Designing a minibinder against a hemerythrin domain

The target is a hemerythrin domain-containing protein from Betaproteobacteria.

Target sequence: MSRIRAYMSADHRRCDAHFVAAEEAVLAGDWEAAGAAFRRYGDALDAHLAMEEEVLFPAFEEETGMTGGPTAMMRAEHRELRSLVRRVQDALTHREVEAWLGSSEMLRILAQQHDLKEEGVLYPMMDRALAGRQDELLPQIASLAAEAADA

Starting binder: MKDDRDDKERDRRRLRKIRKDVMKMYKILSKNGGVNPDDVIKILPKFLPKLLDDIRKRRRRRRELLRRRR

All structures and outcomes here are computed, and none has been tested experimentally.

1. What does D21H/N32R/I43L do to the starting binder? Prediction: it is very harmful. Binder D21 forms a salt bridge with target K117, N32 lies against target M66, and I43 grazes target G120. Histidine gives up the negative charge, but the variant cannot be placed reliably, so the cause is uncertain.

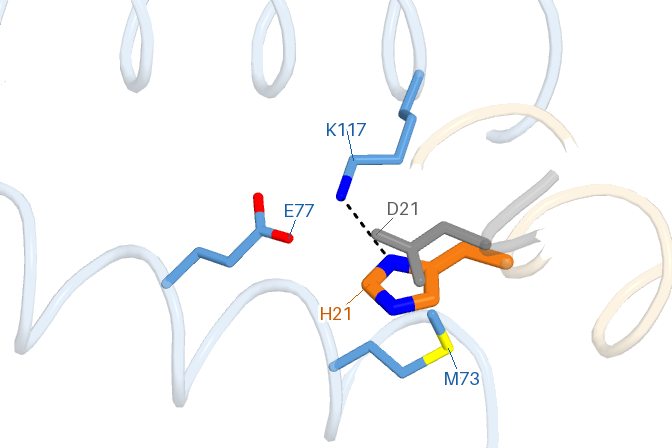
D21H with target M73, E77 and K117, showing the old side chain in gray, the new in orange and the target's residues in blue. Dashes in these pictures mark polar contacts in a single prediction; only those that persist from model to model count as bonds in the text.

2. How does D21N/I28V fare? Prediction: it scores below the starting design, which remains the incumbent. Asparagine removes the charge facing target K117, and valine shortens the side chain against target G69. Either could matter, and there is no dependable pose to distinguish them.

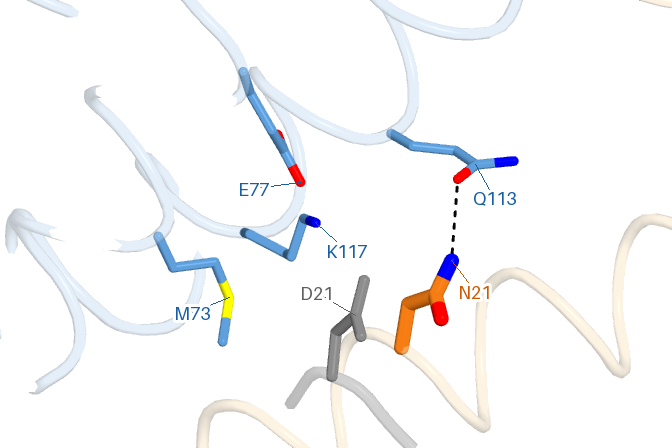
D21N with target M73, E77, Q113 and K117.

3. What follows from R62F, in the binder's second helix? Prediction: much tighter binding, and a new incumbent. Arginine hydrogen-bonds to target S104 and the L101 backbone, whereas phenylalanine rests against target E23, V26, L27, W100 and L101. This largely nonpolar patch plausibly suits a ring better than a charge, though the whole binder also shifts.

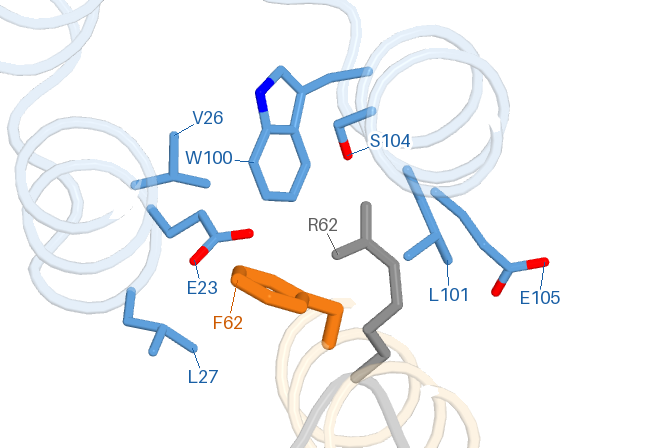
R62F with target E23, V26, L27, W100, L101, S104 and E105.

4. What about I18V/M25F/V35I? Prediction: the combination is helpful and is kept. In the first helix, F25 retains methionine's contacts with target P70, M73, M74, K117 and V121 and adds L122, while V18 still meets target Q113. In the loop, I35 sits more fully against target V121. Better nonpolar packing may explain the gain, but no change is tested alone.

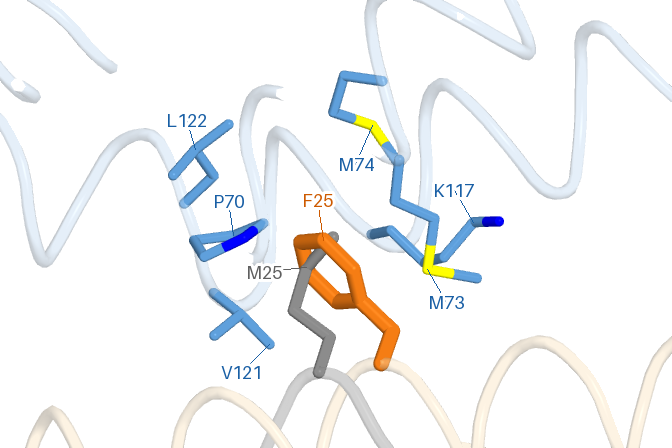
M25F with target P70, M73, M74, K117, V121 and L122.

5. How does R10T/R59Y compare? Prediction: it scores far below the incumbent. Binder position 10 has little contact either way. Position 59 trades its salt bridge to target E105 for a hydrogen bond to E23 and packing against S104, E105 and R108, and the binder moves. The lost charge pair may be the cost.

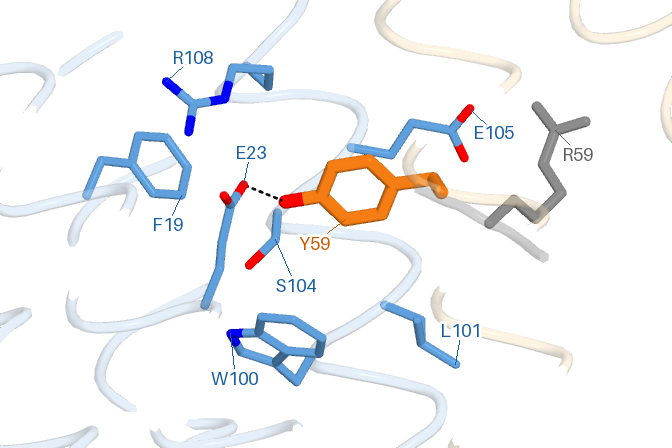
R59Y with target E23, S104, E105, R108 and their neighbors.

6. What happens with N32F/F62G? Prediction: it scores above the incumbent and replaces it. F32 offers target M66 a nonpolar ring in place of an amide. G62 gives up most of the old ring's contacts, while binder L65 gains target V26 and binder D54 pairs with target R108. A ring at 62 therefore seems dispensable, at least alongside F32.

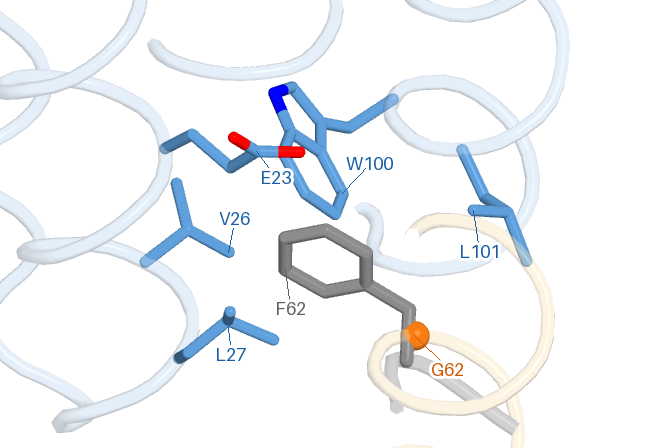
F62G with target E23, V26, L27, W100 and L101.

7. What is the effect of L29A/L51F/I55L? Prediction: weaker binding. A29 loses target V121 and L122, F51 adds target I109 to its contact with Q112, and L55 keeps the same partners. Binder V18, V22 and Y26 also lose contacts, suggesting that the first helix sits less snugly.

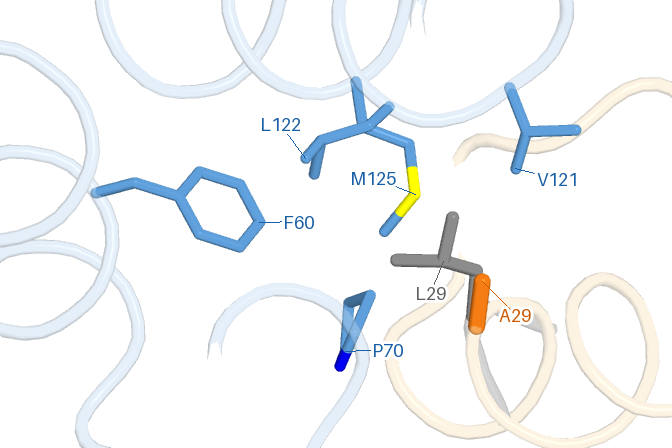
L29A with target F60, P70, V121, L122 and M125.

8. And L29A/S30G? Prediction: this pair is helpful and is carried forward. L29 lies against target P70, V121, L122 and M125, whereas alanine only brushes V121 and M125. Binder position 30 has no lasting contact in either form, and binder K24 regains target M73. The contacts do not readily explain the gain, but they show that the leucine's packing can be spared.

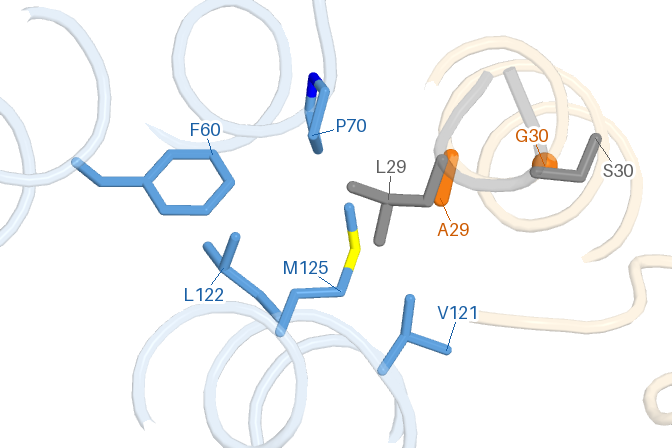
L29A/S30G with target F60, P70, V121, L122 and M125.

9. Where does F32L/L51A land? Prediction: far below the incumbent, with no reliable placement. Binder F32 covers target M66, G69 and P70, and L51 leans on target Q112. Both side chains shrink, which probably weakens packing at separate parts of the interface.

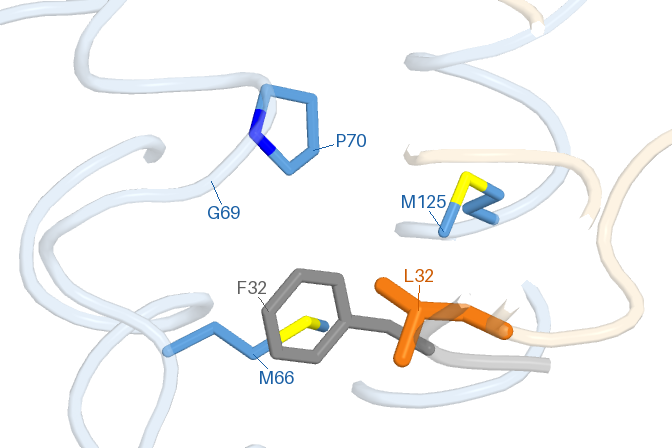
F32L with target M66, G69, P70 and M125.

10. What does D21S/K24N bring? Prediction: it is harmless but no advance, so the incumbent stays. Binder D21 by now only skims target Q113 and K117, and serine hydrogen-bonds to both. N24 loses most of lysine's contact with target M73. These effects may cancel, or both may be minor.

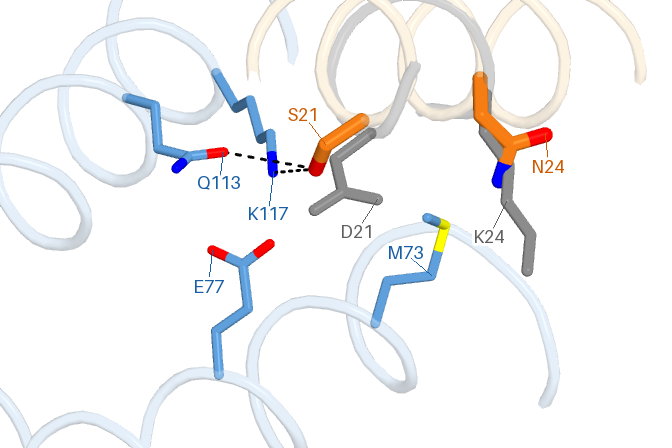
D21S/K24N with target M73, E77, Q113 and K117.

11. What does L51N do alone? Prediction: it is very harmful. Leucine's contact is with target Q112, and with asparagine no trustworthy pose emerges. Although glutamine has a polar tip, its carbon stem offers a packing surface, which may explain the preference for leucine.

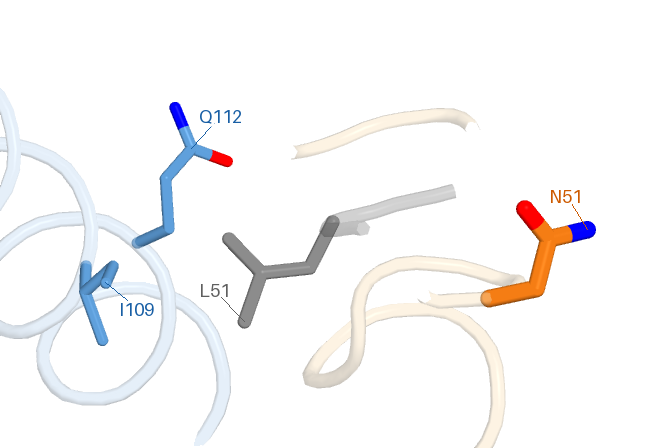
L51N, laid onto the earlier design's pose, with target I109 and Q112.

12. How does I28F fare? Prediction: it scores level with the incumbent and is not adopted. The ring keeps target G69 and M73 and adds P70, while binder K24 loses target M73. The extra bulk appears merely to redistribute the packing.

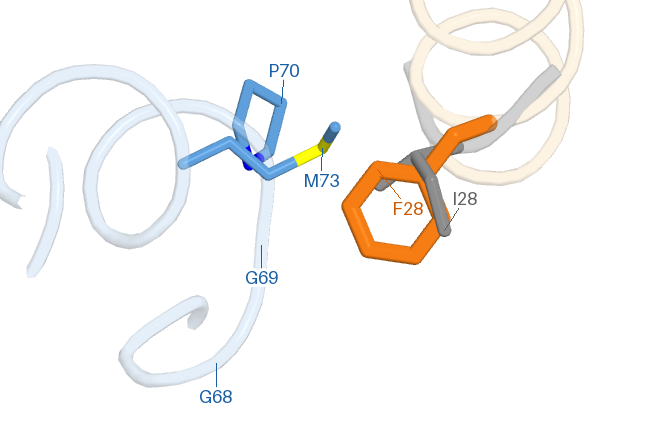
I28F with target G68, G69, P70 and M73.

13. What comes of Y26F/R59Q? Prediction: the variant binds more weakly. Binder position 26 still meets target V121 without its hydroxyl, but Q59 makes a hydrogen bond to target E105 where arginine makes a salt bridge. Binder L65 also loses target V26 and L27. This again suggests a role for charge at 59, without isolating it.

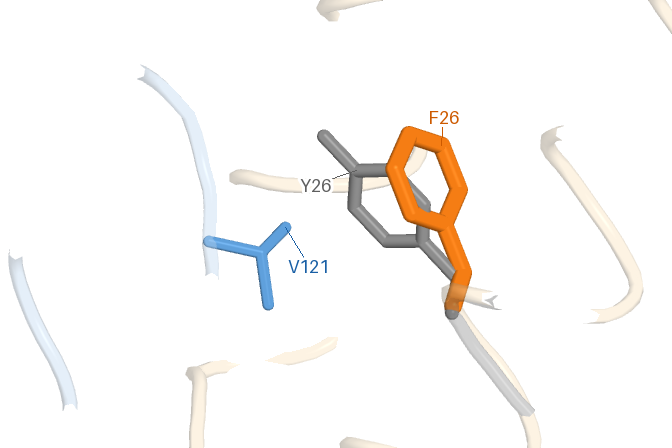
Y26F with target V121.

14. What about R16E/K24A? Prediction: the pair is harmless, and the incumbent stands. Binder position 16 makes no lasting contact with either charge. A24 gives up target M73, so that lysine contact seems to contribute little.

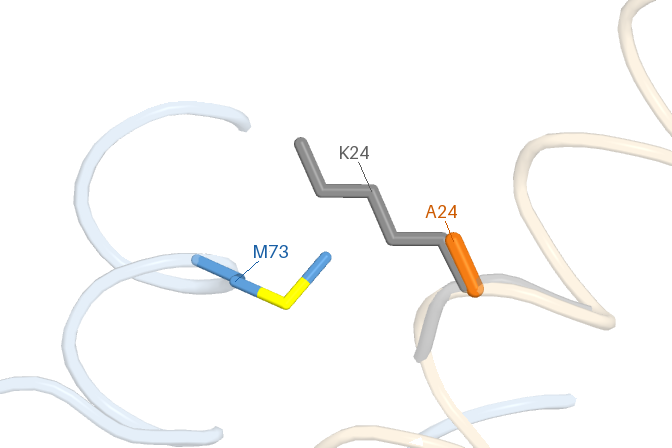
K24A with target M73.

15. How does V22T/F47H compare? Prediction: it scores far below the incumbent and cannot be placed with confidence. Binder V22 rests against target L116 and K117, and F47 against target Q112, Q113 and L116. Both changes add polarity around target L116, which probably disrupts packing, though either could dominate.

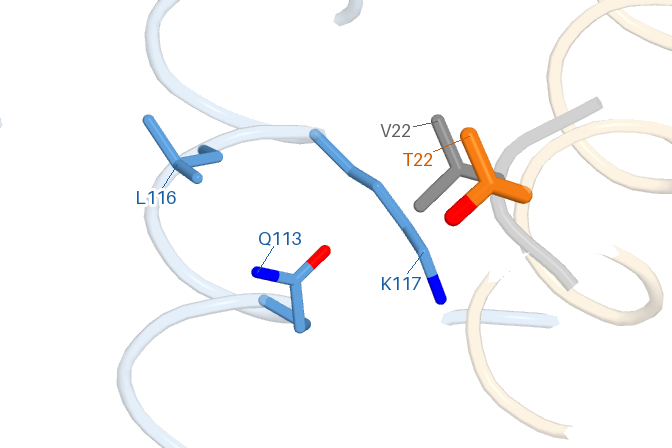
V22T with target Q113, L116 and K117.

16. What does L51T do? Prediction: much weaker binding, without a dependable pose. Threonine is shorter and more polar than the leucine against target Q112, and less suited to a helix. Together with L51N, this suggests a need for a sizable nonpolar residue that favors helices.

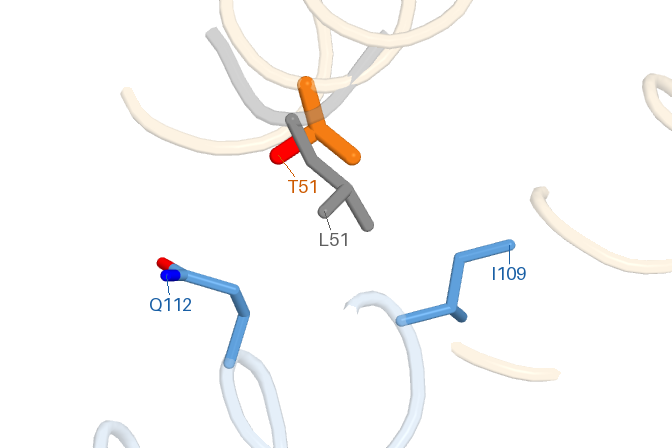
L51T, laid onto the earlier design's pose, with target I109 and Q112.

17. What follows from V22Y/I35F/R59D? Prediction: it is very harmful. Y22 extends to target G120 and V121, F35 leaves target V121 for M125 and R128, and D59 pairs with target R108 instead of E105. The binder shifts, and its G34 backbone loses a hydrogen bond to target R128. Added bulk, reversed charge or both may force a poorer fit.

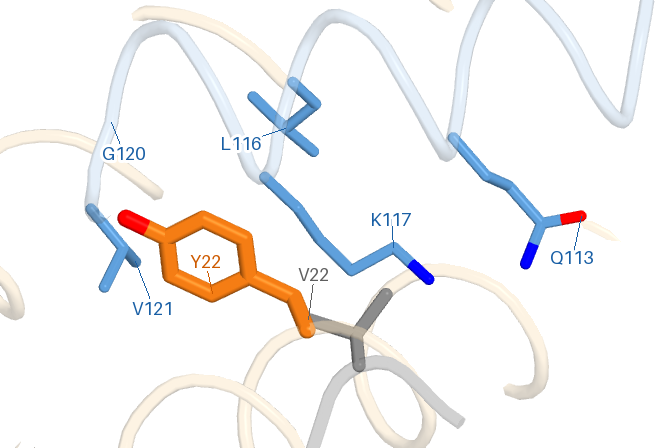
V22Y with target Q113, L116, K117, G120 and V121.

18. What happens with G34L/L65Y? Prediction: it scores about the same, and the incumbent stays. L34 exchanges the backbone hydrogen bond to target R128 for packing against F60 and M125. Y65 keeps target L27 and V97 and swaps V26 for G29. These trades appear roughly even.

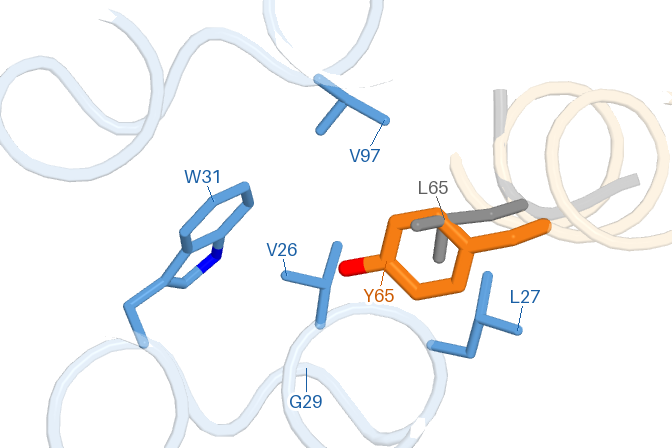
L65Y with target V26, L27, G29, W31 and V97.

The best design is variant 8, which carries I18V/M25F/L29A/S30G/N32F/V35I/R62G relative to the start. It is predicted to bind much more tightly, with a confidently modelled interface.

Final binder: MKDDRDDKERDRRRLRKVRKDVMKFYKIAGKFGGINPDDVIKILPKFLPKLLDDIRKRRRRGRELLRRRR

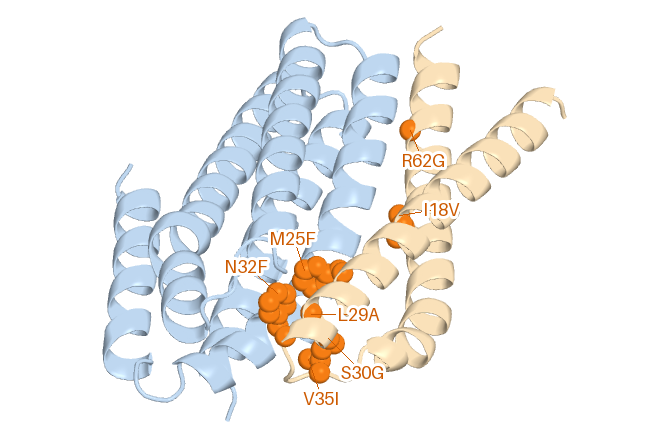
The final complex, with the target pale blue, the binder pale orange and side chains that differ from the start as orange spheres.

The predictions favor nonpolar packing along both binder helices. F25, F32 and isoleucine or phenylalanine at 28 cover the target surface around M66, P70 and M73. Binder I35 meets target V121, and binder V22 and F47 meet target L116. The clearest single requirement is at binder position 51, where leucine against target Q112 is strongly preferred to asparagine or threonine. Small residues at 29 and 30 are favored as a pair.

Farther along, the favored design pairs binder R14 and R59 with target E105, D54 with target R108, and R58 and R61 with target E23 and E24. Beside target L27 and L101, binder position 62 does better with phenylalanine than arginine, and accepts glycine alongside F32. On the evidence of combined changes, the predictions also discourage removing the positive charge at 59, making 22 and 47 polar together, and assuming that larger side chains will fit better.